The target was a lipoyl-binding domain-containing protein from Actinomycetota, possibly a single domain of the full protein, and the binder was a 69-residue minibinder.

Target sequence: MLTKIKMPRVGENVNSVFIIEIKAEIGQQINAGDILLSVETDKATIDVESPVSGKILEFLVKINDEIAPGDSYATIETA

Starting binder sequence: SNGNYENFSFDQLVRAISRLFKDVVREDGARTEEQARAALARRMASARDQGLLDRAMDEVFPQIEILNQ

The predicted pose of the binder on its target:
């Protein structure tokens, strides 16, 4: 089953984030809670965890992209 | 507590939902968000605070979009 993983809300009044590091690879098996990205906000650098376990099929973002909470950033094959 | 989830905090429930998601897809055959929520509710029925469980599900499911059925 294919799932898209979306950027969570990372703080009150944070409307965009910048991708500073991609910490996992295409084809990598990840567990729920594993860190997939680091992002920068106007307030902090934040690690973004996977909400589910599965295999990474695609990253939809690259370093220095600006995206918003609710935007998709990866496709994962679940089970 | 007598259940697996009876006294779980909000954060513990969120983590449990995230870890169980693959199992409800693979073992319980969930293919939609509604089916996944129902399967999780059954597996986590021992949670004493069902309102807290619902809030924990509302933390996780906005981060995922199921593409195939």
């Amino acid at each position: 089953m294919l799932t898209k993983i979306k950027m969570p809300r990372v703080g009150e009044n944070v409307n965009s984030v910048f991708i500073i590091e991609i910490k996992a690879e295409i084809g990598q098996q990840i567990n729920a809670g594993d860190i997939l990205l680091s992002v920068e906000t106007d307030k902090a650098t934040i690690d973004v965890e996977s909400p589910v376990s599965g295999k990474i099929l695609e990253f939809l973002v690259k370093i220095n992209d600006e995206i918003a909470p609710g935007d998709s950033y990866a496709t994962i094959e679940t089970a | 507590s007598n259940g697996n989830y009876e006294n779980f905090s909000f954060d513990q429930l969120v983590r449990a939902i995230s870890r169980l998601f693959k199992d409800v897809v693979r073992e319980d055959g969930a293919r939609t968000e509604e089916q996944a929520r129902a399967a999780l509710a059954r597996r986590m029925a021992s949670a004493r605070d069902q309102g807290l469980l619902d809030r924990a599900m509302d933390e996780v499911f906005p981060q995922i979009e199921i593409l195939n059925q």

The site comprised the target's N-terminal strand, Met1 to Lys6, together with strand residue Thr78 and loop residues Pro8, Ala32, Pro51, Val52, Ser53, Ser72 and Ala79. In the starting design, binder residues Gln63 to Leu67 ran alongside the N-terminal strand, joined to it by backbone hydrogen bonds. The binder's first helix covered the neighboring surface, where its Arg15 formed a salt bridge with target Glu49.

All structures and effects on binding described here were computed, not measured. Each candidate was made from the best design so far and compared with it, and swaps were kept only when predicted binding improved.

The first candidate changed binder phenylalanine 21 to arginine and alanine 30 to valine, and predicted binding was greatly reduced. Phe21, in the first helix, had rested against target Met1, Val52 and Thr78, whereas Ala30 only grazed target Met1. The variant could not be placed reliably. A charge in this largely nonpolar patch was a plausible cause, although neither swap was tested alone.

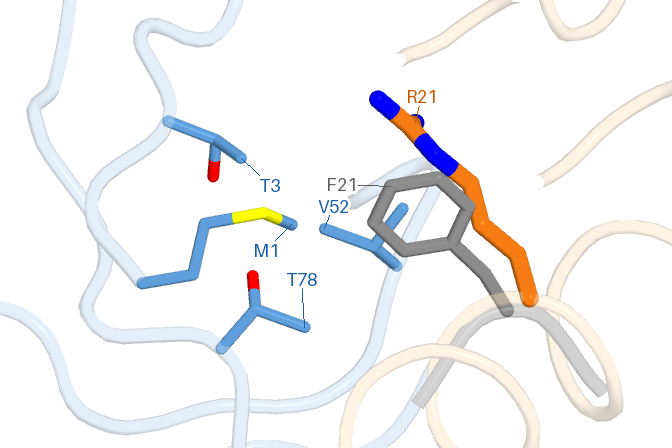
Phenylalanine 21 to arginine, overlaid on the earlier pose, with the old side chain in gray, the new one in orange and target Met1, Thr3, Val52 and Thr78 in blue. Each close-up shows one of several predicted models, with close polar atoms joined by dashes; some don't hold up in repeat predictions, and the text doesn't count them.

Swapping glutamine 35 to glutamate left predicted binding essentially unchanged. This position in the binder's second helix made no lasting target contact with either side chain, which probably explained why the added charge mattered little.

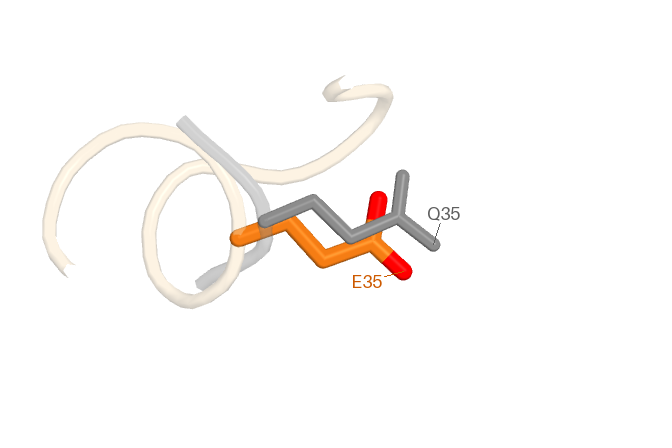
Glutamine 35 to glutamate, with no target residue near enough to show.

Changing glutamate 65 to arginine was predicted to weaken binding severely. In the binder's strand, Glu65 had shared a backbone hydrogen bond with target Lys4 and lain against target Lys6 in a salt bridge. No dependable pose emerged with arginine, whose longer, positive side chain may have suited this lysine-bearing strand poorly.

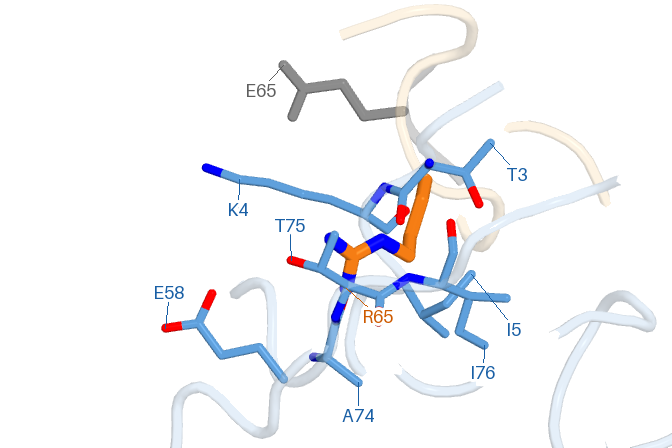
Glutamate 65 to arginine, overlaid on the earlier pose near target Thr3, Lys4, Ile5 and Glu58.

With lysine 22 to arginine, predicted binding stayed about the same. Lys22, in the binder's first helix, had touched target Ser53. Arginine preserved the charge and that contact and also reached target Thr78, without evident benefit.

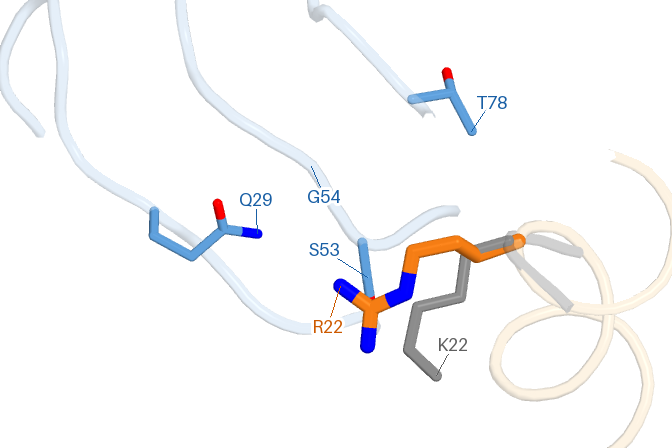
Lysine 22 to arginine beside target Ser53, Gly54 and Thr78.

The swap of serine 18 to alanine was expected to hurt binding greatly. From the binder's first helix, Ser18 had formed a hydrogen bond to the backbone of target Pro51. Alanine lacks only the hydroxyl, yet the variant's placement became uncertain, suggesting that this bond helped seat the helix.

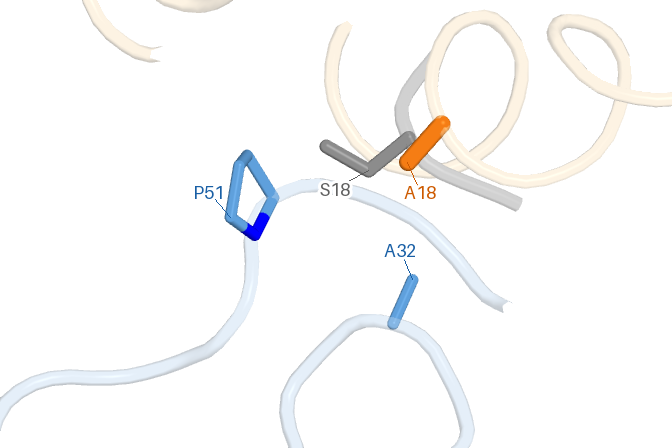
Serine 18 to alanine near target Ala32 and Pro51.

A candidate combining serine 18 to valine with arginine 31 to tyrosine showed far weaker predicted binding. Valine likewise had no hydroxyl to offer target Pro51, while binder loop residue Arg31 had only brushed target Met1. No reliable pose was found. The result fitted a need for the serine hydroxyl, though the tyrosine could have contributed.

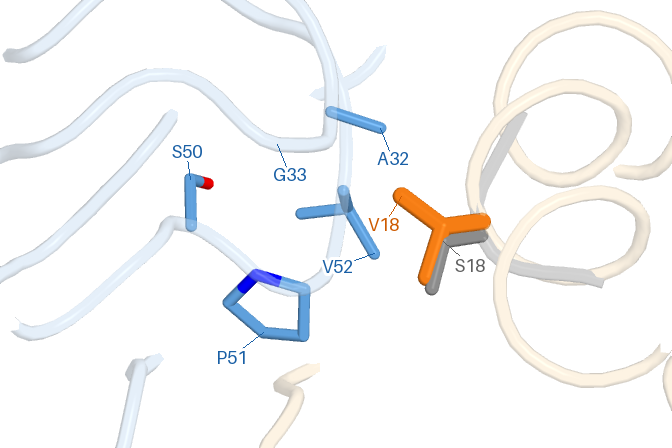
Serine 18 to valine, overlaid on the earlier pose near target Ala32, Pro51 and Val52.

Predicted binding fell sharply on changing leucine 67 to tyrosine. Just beyond the binder's strand, both residues made a backbone hydrogen bond with target Leu2 and lay against target Leu2, Thr3 and Lys4. Elsewhere, binder Val25 lost contact with target Ala79. The larger ring may have shifted the binder, but the local contacts did not explain so large a drop.

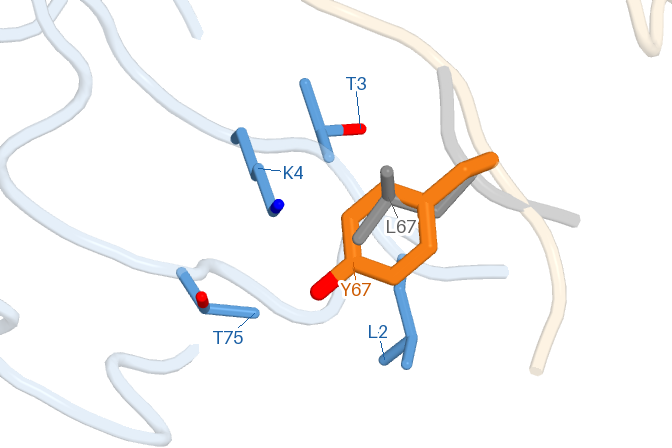
Leucine 67 to tyrosine beside target Leu2, Thr3, Lys4 and Thr75.

Swapping glutamate 65 to aspartate greatly reduced predicted binding. Where glutamate had engaged target Lys4 and Lys6, the shorter acid left the binder without a trustworthy pose. Since both aspartate and arginine fared badly, charge alone could not account for the preference. Side-chain length or aspartate's low strand propensity may have mattered.

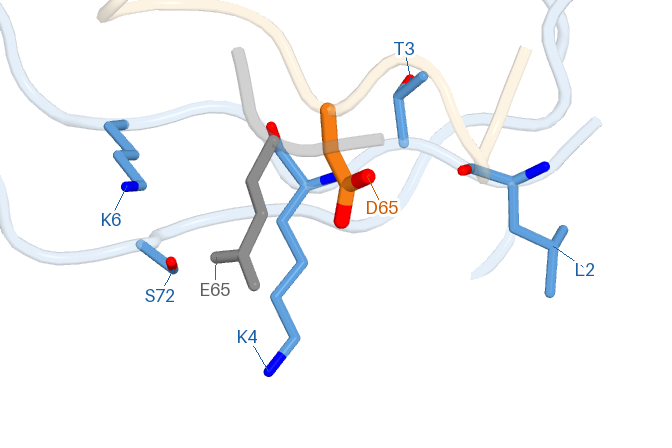
Glutamate 65 to aspartate, overlaid on the earlier pose near target Lys4, Lys6 and Ser72.

Changing isoleucine 17 to valine was predicted to strengthen binding, and this candidate replaced the starting design as the best design so far. Neither side chain, in the binder's first helix, steadily touched the target. Binder Glu65 actually lost its packing and salt bridge with target Lys6, so that pairing appeared dispensable. The contacts did not explain the gain.

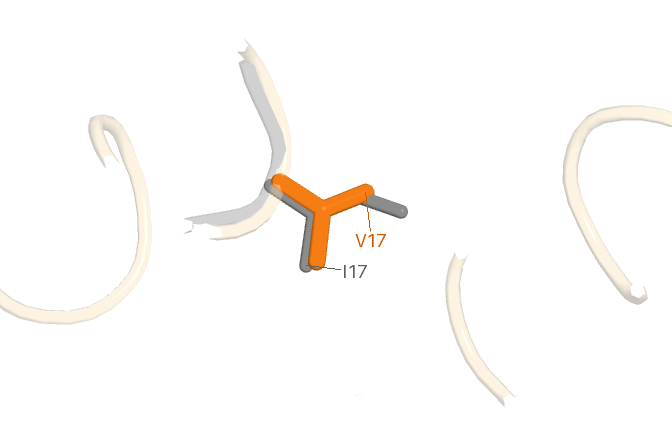
Isoleucine 17 to valine, with no target residue near enough to show.

On the Val17 background, valine 25 to lysine was expected to hurt binding severely. Val25, in the binder's first helix, had nestled against target Met1, Thr78 and Ala79, and the lysine variant could not be positioned with confidence. A long, charged side chain probably matched this mostly nonpolar spot poorly.

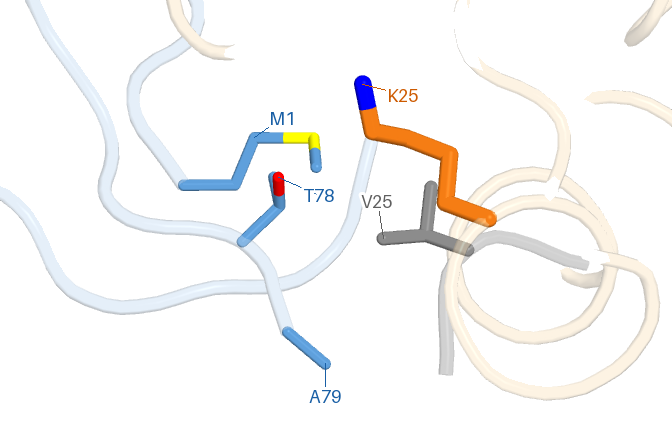
Valine 25 to lysine near target Met1, Thr78 and Ala79.

Isoleucine 64 to tyrosine caused a large loss of predicted binding. Ile64 had projected from the binder's strand onto target Thr3, Pro51 and Val52. Tyrosine yielded no credible pose, perhaps because its ring and hydroxyl did not fit a space suited to a compact aliphatic group.

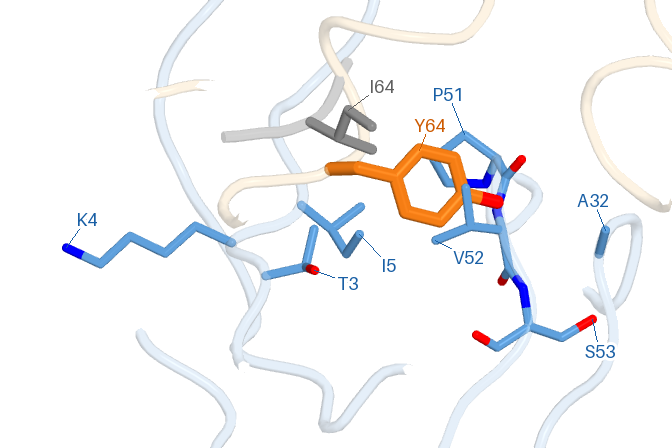
Isoleucine 64 to tyrosine, overlaid on the earlier pose near target Thr3, Ile5, Pro51 and Val52.

Together, valine 25 to alanine and arginine 31 to tyrosine reduced predicted binding. Alanine still touched target Met1 but no longer reached Thr78 or Ala79, while binder residue 31 remained at the fringe of target Met1. The lost packing offered a likely, though not isolated, explanation. The penalty was milder than with lysine at position 25.

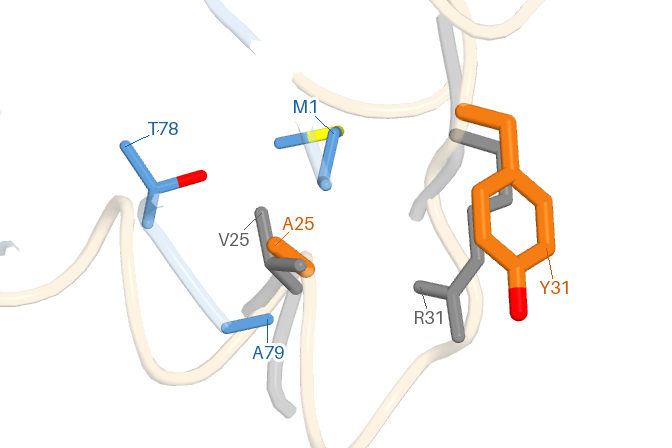
Valine 25 to alanine and arginine 31 to tyrosine, with target Met1, Thr78 and Ala79.

Pairing glutamine 63 to valine with isoleucine 66 to tyrosine was predicted to weaken binding greatly. Binder Gln63 had made a backbone hydrogen bond with target Lys6 and leaned on target Pro8 and Pro51, while binder Ile66 met target Met1. The new complex was poorly defined, and either swap could have disturbed the strand pairing.

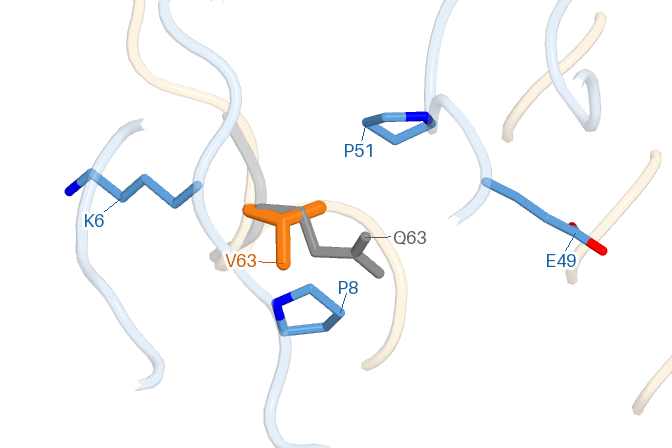
Glutamine 63 to valine near target Lys6, Pro8, Glu49 and Pro51.

Aspartate 54 to glycine made no appreciable difference to predicted binding and was not kept. Although glycine tends to loosen helices, this position in the binder's third helix had no persistent target contact before or after.

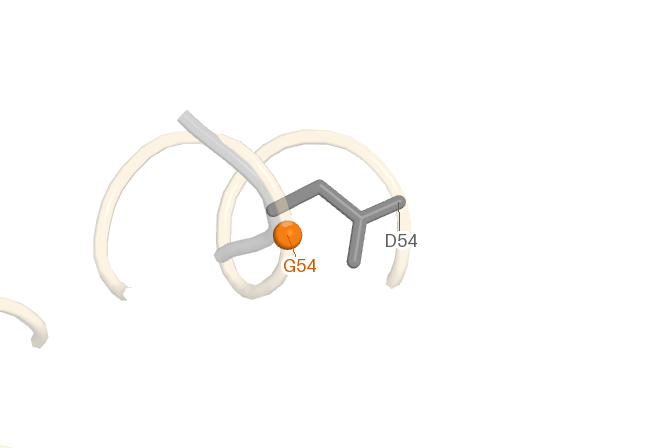
Aspartate 54 to glycine, with no target residue near enough to show.

When alanine 30 was changed to leucine, predicted binding dropped steeply. This binder loop position lost its faint contact with target Met1. Binder Phe21 also parted from target Thr78, and binder Val25 from target Ala79, although binder Glu65 regained its salt bridge with target Lys6. The bulkier residue may have displaced the first helix.

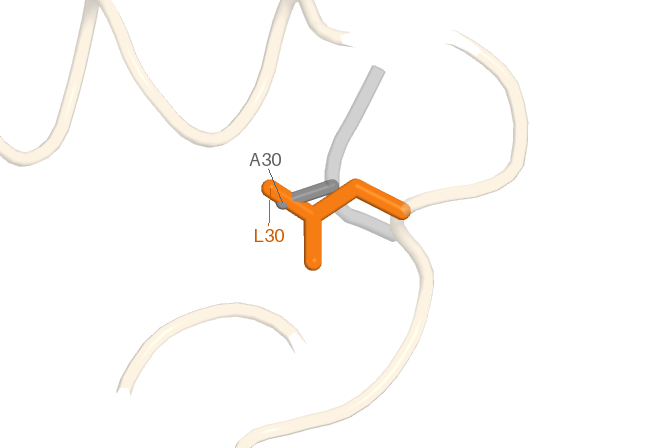
Alanine 30 to leucine, with no target residue near enough to show.

The candidate carrying phenylalanine 21 to threonine and isoleucine 64 to tyrosine was expected to bind far more weakly. Both original residues had converged on target Val52, and without them no dependable pose remained. Tyrosine 64 had already been very damaging alone, so the effect of threonine could not be judged.

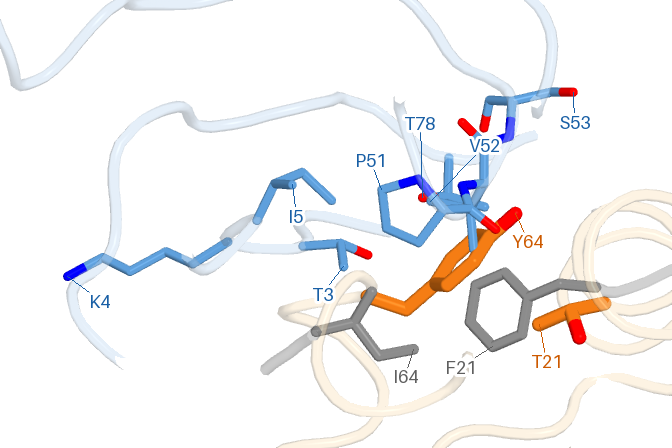
Isoleucine 64 to tyrosine and phenylalanine 21 to threonine, overlaid on the earlier pose near target Thr3, Pro51, Val52 and Thr78.

Swapping phenylalanine 21 to asparagine and glutamine 63 to tyrosine sharply reduced predicted binding. The variant had no reliable placement. Small, polar asparagine probably could not replace the ring against target Met1, Val52 and Thr78, but tyrosine might also have crowded target Pro8 and Pro51.

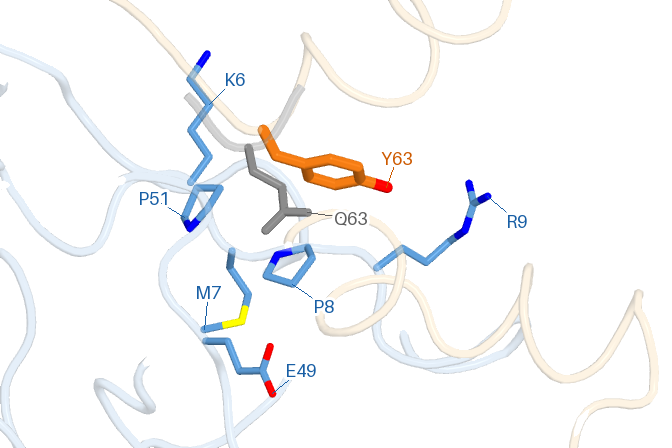
Glutamine 63 to tyrosine near target Lys6, Pro8, Glu49 and Pro51.

With lysine 22 to alanine and glycine 51 to glutamate, predicted binding improved, and both swaps joined Val17 in the best design so far. Alanine only skimmed target Ser53, Thr78 and Ala79, where lysine had rested on Ser53. Binder position 51, in the third helix, made no steady target contact in either form. Both swaps may have stabilized their helices, but the contacts did not explain the gain and neither swap could be credited alone.

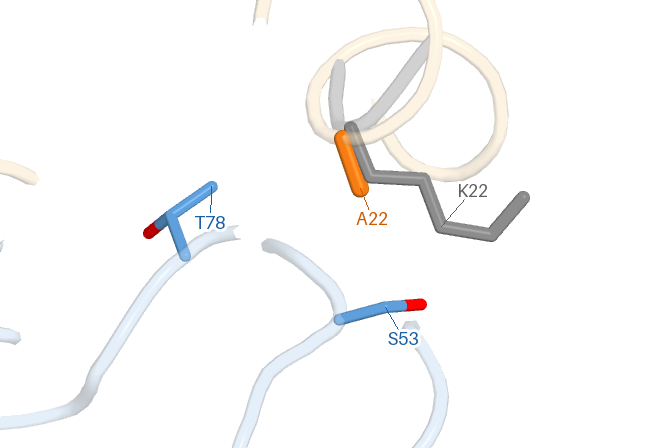
Lysine 22 to alanine near target Ser53 and Thr78.

Changing proline 62 to serine was expected to help binding, and the swap was kept. Both residues, near the end of the binder's third helix, made only glancing contact with target Lys6, leaving the gain unexplained by contacts. Removing proline's constraint may have eased the adjoining segment into its strand pairing.

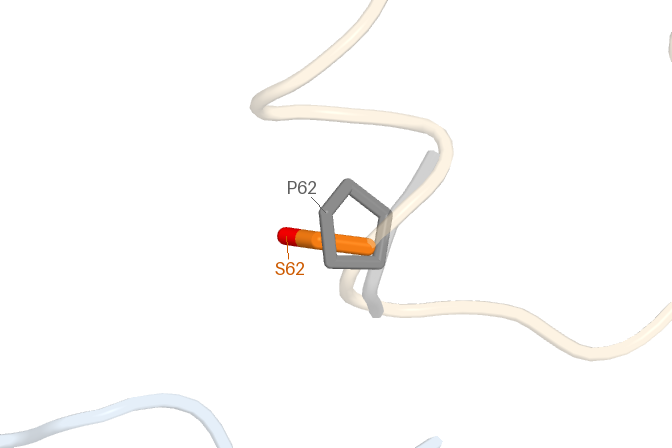
Proline 62 to serine, with no target residue near enough to show.

This candidate was the best design overall, carrying isoleucine 17 to valine, lysine 22 to alanine, glycine 51 to glutamate and proline 62 to serine. Its predicted binding was far better than that of the starting design, and its interface was modelled with confidence.

Final binder sequence: SNGNYENFSFDQLVRAVSRLFADVVREDGARTEEQARAALARRMASARDQELLDRAMDEVFSQIEILNQ

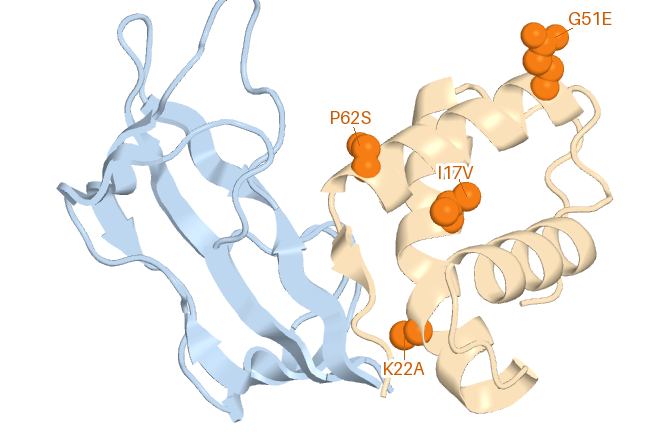
The final complex, with the target in pale blue, the binder in pale orange and side chains that differ from the start as orange spheres.

Overall, the predictions favored a binder that paired its backbone at Gln63, Glu65 and Leu67 with target Lys6, Lys4 and Leu2, respectively. Along this binder segment they preferred aliphatic Ile64, against target Thr3, Pro51 and Val52, and aliphatic Leu67 over tyrosine. Glutamate was preferred at binder position 65 even though its salt bridge did not persist. In the binder's first helix, they favored the Ser18 hydroxyl for the backbone of target Pro51 and nonpolar Val25 for target Met1, Thr78 and Ala79, with binder Arg26 also reaching Ala79. The binder's aromatic Phe21 and aliphatic Ile66 covered target Met1, but they and Gln63 were only ever changed in paired swaps, so their requirements were less certain.

The predictions disfavored charged or small polar residues facing the nonpolar patch, tyrosines along the pairing segment, loss of the hydroxyl at binder position 18 and added bulk at position 30. The predicted gains came from leaving the central contact residues in place and adjusting positions beside or away from them.